Reading an antibody interface with a Gordonia DUF6325 protein

The target, a DUF6325 family protein from Gordonia liuliyuniae: MGFESLAGAGGLGPVEINVIMLGASRVSTVVFHALAEQLDAGVIRLLDAVVVTKAESGSVLVDEVDRTEFALAGTALAAPGLIGDDDVTDLLEHVPAGQAAAIVAFELVWARNLAAALNEDGSSVVAVERIPAHVVNAVAEMAAAE

The starting antibody Fv: VH: QVQLQESGPGLVKPSETLSLTCTVSGGSISEPDVDWGWIRQPPGKGLEWIGSIFDLEYPFYNPSLKSRVTISVDTSKNQFSLKMNSMTAADTAVYYCARIRQYPDDEIPGVNNLYFDYWGQGTLVTVSS VL: QSALTQPPSVSGAPGQRVAISCTGSSALFSYGKYVHWYQQLPRTAPKLLIYGNSKRPSGVPDRFSGSQSGTSASLVITGLQPEDEADYFCQSTVNFFFVSVFGTGTKVTVL

Folding the sequences together gives this model.
Amino acid sequence: MGFESLAGAGGLGPVEINVIMLGASRVSTVVFHALAEQLDAGVIRLLDAVVVTKAESGSVLVDEVDRTEFALAGTALAAPGLIGDDDVTDLLEHVPAGQAAAIVAFELVWARNLAAALNEDGSSVVAVERIPAHVVNAVAEMAAAE
Amino acid sequence: QVQLQESGPGLVKPSETLSLTCTVSGGSISEPDVDWGWIRQPPGKGLEWIGSIFDLEYPFYNPSLKSRVTISVDTSKNQFSLKMNSMTAADTAVYYCARIRQYPDDEIPGVNNLYFDYWGQGTLVTVSS
Amino acid sequence: QSALTQPPSVSGAPGQRVAISCTGSSALFSYGKYVHWYQQLPRTAPKLLIYGNSKRPSGVPDRFSGSQSGTSASLVITGLQPEDEADYFCQSTVNFFFVSVFGTGTKVTVL
Repeated sequence: MGFESLAGAGGLGPVEINVIMLGASRVSTVVFHALAEQLDAGVIRLLDAVVVTKAESGSVLVDEVDRTEFALAGTALAAPGLIGDDDVTDLLEHVPAGQAAAIVAFELVWARNLAAALNEDGSSVVAVERIPAHVVNAVAEMAAAE
Repeated sequence: QVQLQESGPGLVKPSETLSLTCTVSGGSISEPDVDWGWIRQPPGKGLEWIGSIFDLEYPFYNPSLKSRVTISVDTSKNQFSLKMNSMTAADTAVYYCARIRQYPDDEIPGVNNLYFDYWGQGTLVTVSS
Repeated sequence: QSALTQPPSVSGAPGQRVAISCTGSSALFSYGKYVHWYQQLPRTAPKLLIYGNSKRPSGVPDRFSGSQSGTSASLVITGLQPEDEADYFCQSTVNFFFVSVFGTGTKVTVL
């Protein structure tokens, strides 16, 4: 990760890095629509994002380090370069033919004040664990059946 | 053959809301593998994409207009619509609806190449007091 | 400012060749990206002329051709005819949020 992209920033909330398999064919309208809604509501702030694609043939022309495309879409990246070249290379190696994938780094704006309060108190979060939504819902469904 | 026709007021007062409707005939708005969009052209100037709606329910908008534009679909009337708030004189233009096709490229998933294969005849909207 | 730039005008005599360039950010000309072209005759709506860089819809004469190289696309009209006097626009798409970008437009004048 290119953490130097955060240099000089203050008052940041927690940062979350997601590796997302986007599936086959074209970039999903439903996923981009949901992302746009969260960005517009100010619940998250997009720090950096990279998308990689592979054709069914396995041929790839990766253009996902060019953050210019986000600027053309009117989406400012707040910390371009946070996702480094090694991260992109690692993702590309694991993308199956005929699929696209993304690394997305965003700030959890909703948690910013809590993070500041912890820091002022001399407290810190020492561990974080994120359970994917599909796992949580599967567990909840099983619990309701018992 | 598919035809598109814009309808709505030709005159809008400043600060008011423009509402336009595009009626699709000779085909269904629910036709698979097509989507629908709005483009405008100020008199004597170039074309500006306003927004598009995908799968009848997922709109995307020109970043410069996004805060004041809404596109919606009414499948029962075979129509889609444009609503634009806070109109100013700079919004005076011919407004076009159009059908969107994707140029398929099976070699590079996640890449989109959209084009507008059928256009309405356009409707002039003038913003004036 | 538009991300796709075209010359404001080009001209030629009947029978001559004219070319219209469309240039812009490398992001709009990366691998797998395509440029589309529209013809707008006077007082009419735009009409699809070329899609996928070089493909002609049914009814478009073969004197219209398109190509893409580097950060540029080109529309070429050979055997220029009086009815080709029109405005021509290139267009491309950004993947993210499906933003469509039109070129600045080129007026073709037949002398």

The site centered on a target helix bearing T29, F32 and H33, flanked by a loop with R26, strand residues V51 and L61, and a helical stretch from E69 to A73. Heavy CDR-H2 and light CDR-L3 covered the central helix, while CDR-H3 and CDR-L1 reached the edges. Antibody residues are marked heavy or light and numbered sequentially along each chain; unmarked residues belong to the target. All structures and binding effects here were computed, not measured. Each variant was compared with the reference, the best design up to that point.

Heavy Y58F + light K33S scored below the starting design. Without its hydroxyl, heavy F58 kept V30 and H33 but lost T29, and the short, neutral light S33 could not replace the lysine's salt bridge to E69. Either loss may have mattered.

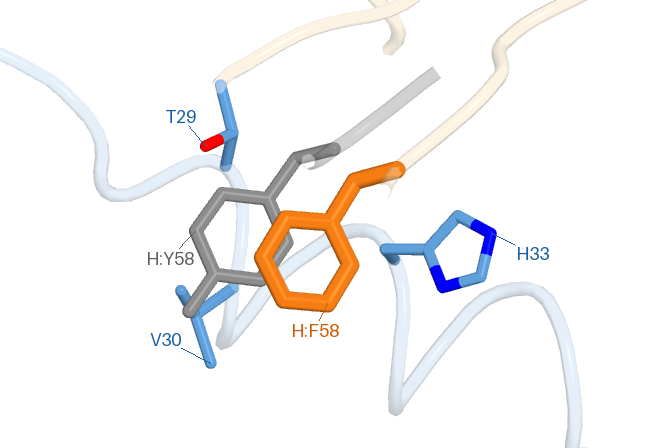
Heavy Y58F beside T29, V30 and H33, with the old side chain gray, the new one orange and target residues blue. Throughout, dashed lines are the polar contacts of just the one model drawn; a bond that most other predictions lack is treated as absent in the text.

Heavy Y58R + light F97M was computed to be strongly unfavorable. Heavy Y58 had lain against T29, V30 and H33, and light F97 against F32, L35, A36 and T75. The variant could not be placed reliably, so one can only infer that flexible chains were poor substitutes for these rings.

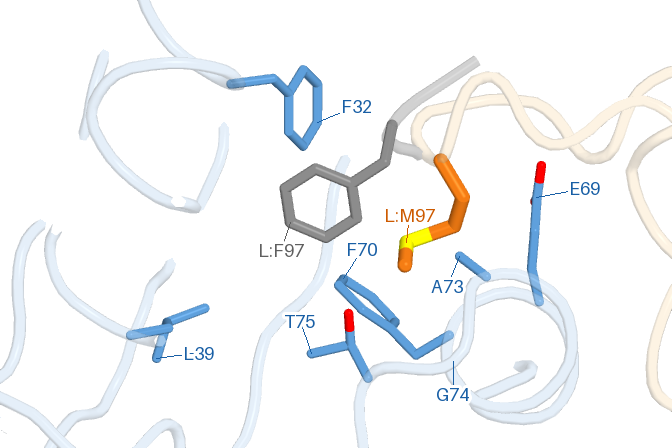
Light F97M near F32, L39 and F70, with the variant laid onto the earlier design's pose.

Heavy E107T + heavy N112Q + light N95K fell far below the reference, and its binding mode was uncertain. Heavy E107 had made no lasting contact, and heavy N112 only grazed R26 and V27. Light N95 had hydrogen-bonded to E69 through backbone, which a lysine could in principle retain, so the old contacts offered little explanation.

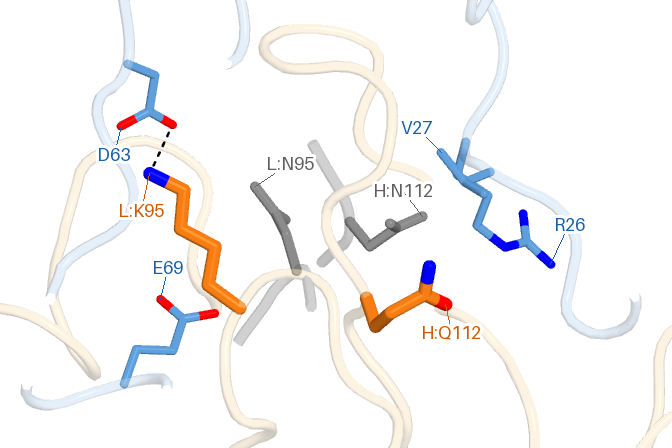
Light N95K and heavy N112Q with R26, V27, D63 and E69.

Heavy D55Y + heavy F60V also scored far lower, with no dependable model of the complex. Heavy D55 had hydrogen-bonded to T29, and heavy F60 had covered T29, F32 and H33. A bulky tyrosine may have spoiled the bond, and valine was probably too short to span that surface.

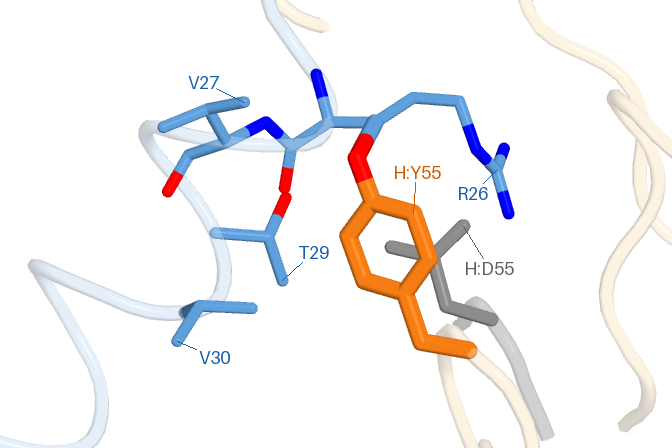
Heavy D55Y near R26, V27, T29 and V30.

For heavy F60M + heavy G110D + light K33E, the computed effect was strongly unfavorable. No trustworthy pose emerged, but each mutation carried a risk. Methionine removed the ring on the central helix, aspartate added bulk and charge where glycine had skimmed S25 to V27, and glutamate put a like charge opposite E69.

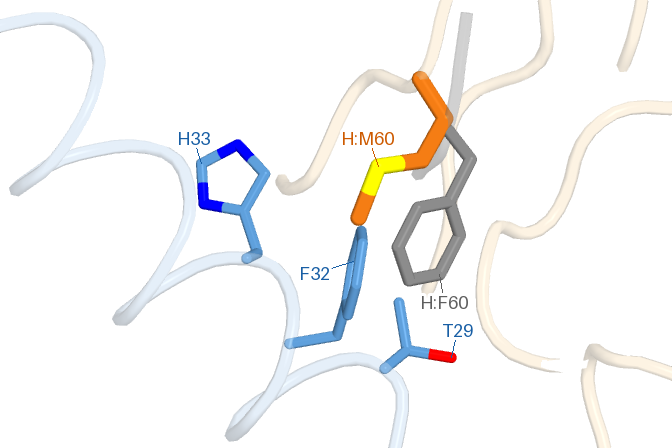
Heavy F60M with T29, F32 and H33.

Heavy F54S + light F96D scored far below the reference and left the docking unresolved. Heavy F54 had rested on T29, while light F96 had nestled among F32, V51, E69 and F70. Aspartate there would plausibly bury a charge in a greasy pocket beside another acid, though the serine also gave up packing.

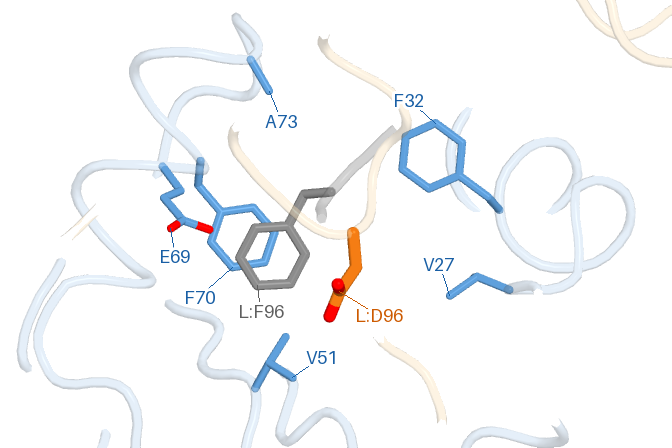
Light F96D among F32, V51, E69 and F70.

Light Y31W + light F97L was computed to be unfavorable. Light Y31 had leaned on L61, and light F97 on the central helix. Both replacements were hydrophobic, which suggested that shape mattered too, although the pose was too uncertain to confirm this.

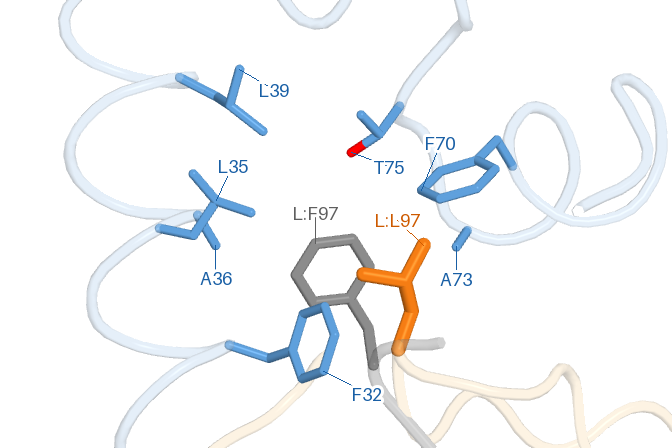
Light F97L near F32, L35, A36 and L39.

Heavy D105E + heavy D106P + heavy P109A scored about level with the reference. Heavy D105 and D106 had contributed little direct contact. Heavy A109 kept A24 but lost Q99 and the backbone hydrogen bond to T53, so this part of CDR-H3 seemed forgiving. The mutations were not kept.

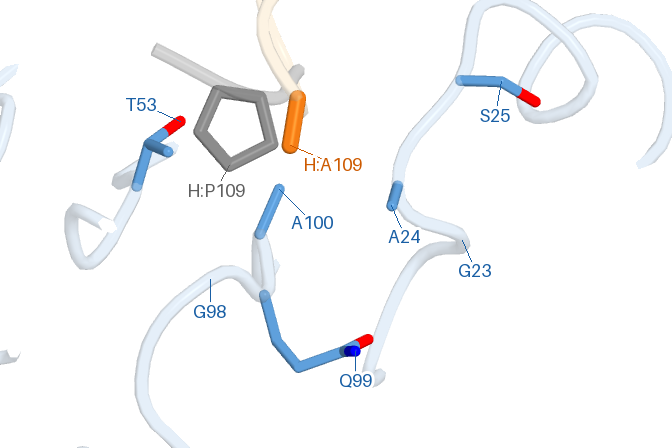
Heavy P109A with A24, T53 and Q99.

Heavy P104V + heavy L114D scored above the starting design and became the reference. Heavy P104 had only brushed R26, and neither new residue held a steady target contact, so contacts did not explain the gain. A change in loop shape, or added negative charge near R26, was a possible cause.

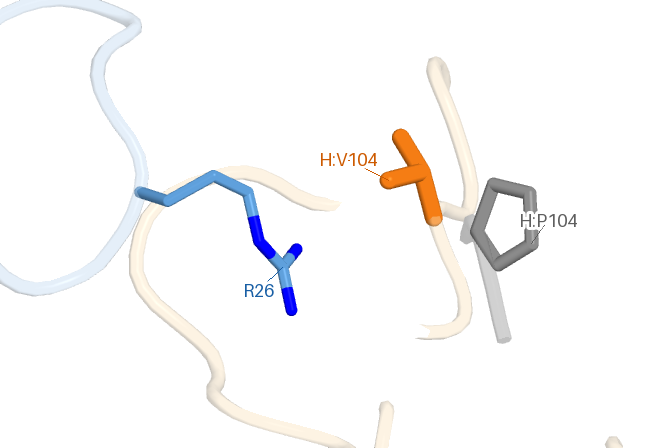
Heavy P104V and R26.

Heavy D55E + light V94T + light N95Q was computed to be favorable and was carried forward into a new reference. Heavy E55 preserved the hydrogen bond to T29, and light T94 still lay against E69 and L72. The longer light Q95 kept the backbone bond to E69 while shifting its packing from V27 to V51. Elsewhere, heavy N112 gained a hydrogen bond to R26 and light F96 reached V27. These conservative changes may have refined the fit, but none was tested alone.

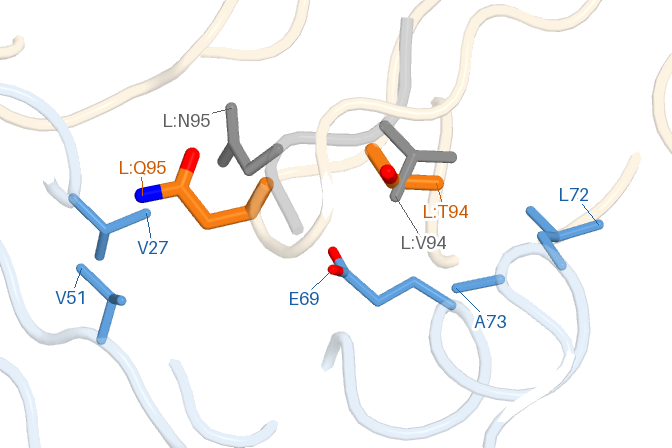
Light N95Q and light V94T with V27, V51, E69 and L72.

Light S26G + light Y31D + light F96Y scored below this new reference. Light position 26 remained peripheral, but light D31 lost the tyrosine's contact with L61. Light Y96 gained a hydrogen bond to D63 while losing A49 and V50, perhaps a poor exchange of nonpolar packing for a polar bond.

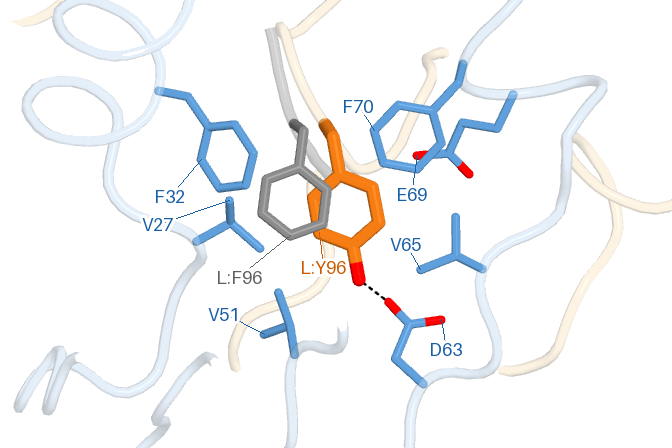
Light F96Y with F32, V51, D63, E69 and F70.

Light S30T + light F96W + light F98L came out unfavorable in the calculation. Light position 30 stayed marginal. The larger light W96 reached V104 but lost V27 and V50, and light L98 traded R26 and V27 for F32. R26 gained a salt bridge to heavy D35 but lost heavy N112, suggesting that the changes disturbed the fit along that loop.

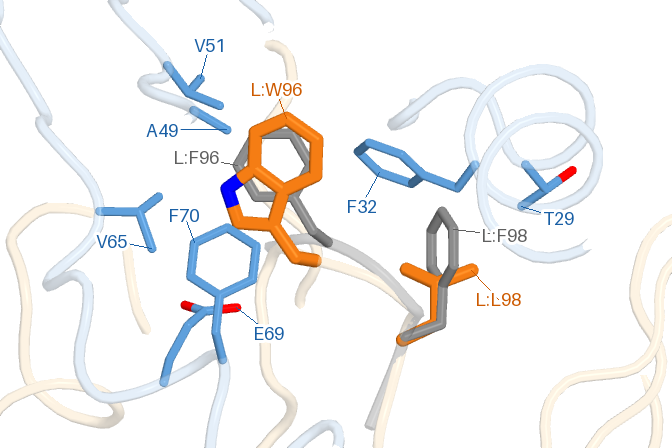
Light F96W and light F98L with T29, F32, V51 and F70.

Heavy I108Y + light F29I scored lower than the reference. Heavy Y108 touched L61 as isoleucine had, and light position 29 had no stable target contact in either form. Heavy P109 and N112 lost their hydrogen bonds to T53 and R26, so the larger ring may have displaced CDR-H3.

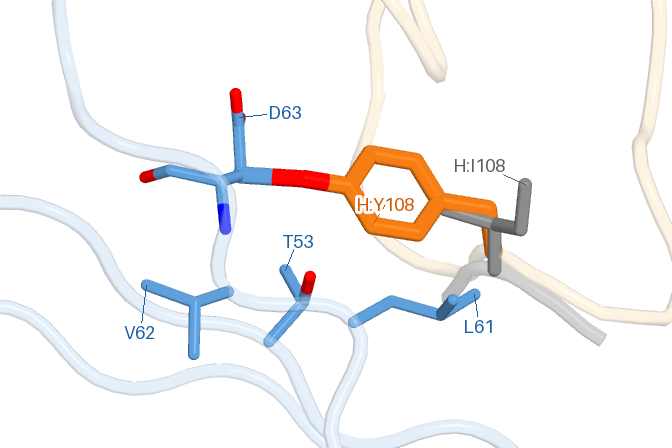
Heavy I108Y near T53, L61 and D63.

Heavy Q102D + light Y31F was computed to be unfavorable. Light F31 still packed against L61, and heavy D102 added a salt bridge to its contact with R26, as did the unchanged heavy D35. However, heavy N112 let go of R26 and light F96 lost V27. The new charge pairs apparently did not compensate for those losses or the missing hydroxyl.

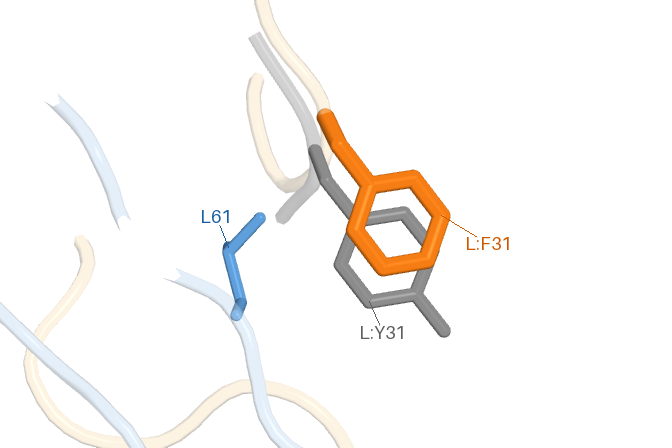
Light Y31F beside L61.

The best design overall carried heavy D55E + heavy P104V + heavy L114D + light V94T + light N95Q: VH: QVQLQESGPGLVKPSETLSLTCTVSGGSISEPDVDWGWIRQPPGKGLEWIGSIFELEYPFYNPSLKSRVTISVDTSKNQFSLKMNSMTAADTAVYYCARIRQYVDDEIPGVNNDYFDYWGQGTLVTVSS VL: QSALTQPPSVSGAPGQRVAISCTGSSALFSYGKYVHWYQQLPRTAPKLLIYGNSKRPSGVPDRFSGSQSGTSASLVITGLQPEDEADYFCQSTTQFFFVSVFGTGTKVTVL

It scored far above the start, with a moderately confident predicted interface. In this model heavy D114 did form a salt bridge with R26, a possible clue to the earlier gain, while the one from light K33 to E69 was no longer evident.

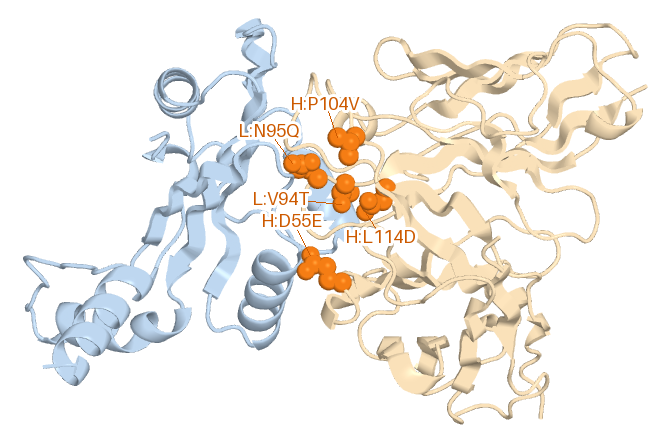
The final complex, with the target pale blue, the binder pale orange and side chains that differ from the start as orange spheres.

The predictions favored an aromatic core: heavy F54, Y58 and F60 along the helix from T29 to H33, light F96 and F97 around F32 and F70, and light F98 by V27. Around it they favored an acid at heavy 55 to bond with T29, asparagine at heavy 112 and aspartate at heavy 114 for R26, threonine and glutamine at light 94 and 95 by E69, and heavy I108 and light Y31 against L61. Because mutations came in groups, these single-position preferences remained inferences. The predictions argued against replacing core rings with small, flexible or charged side chains, enlarging light F96, and adding polar bonds at the expense of existing packing.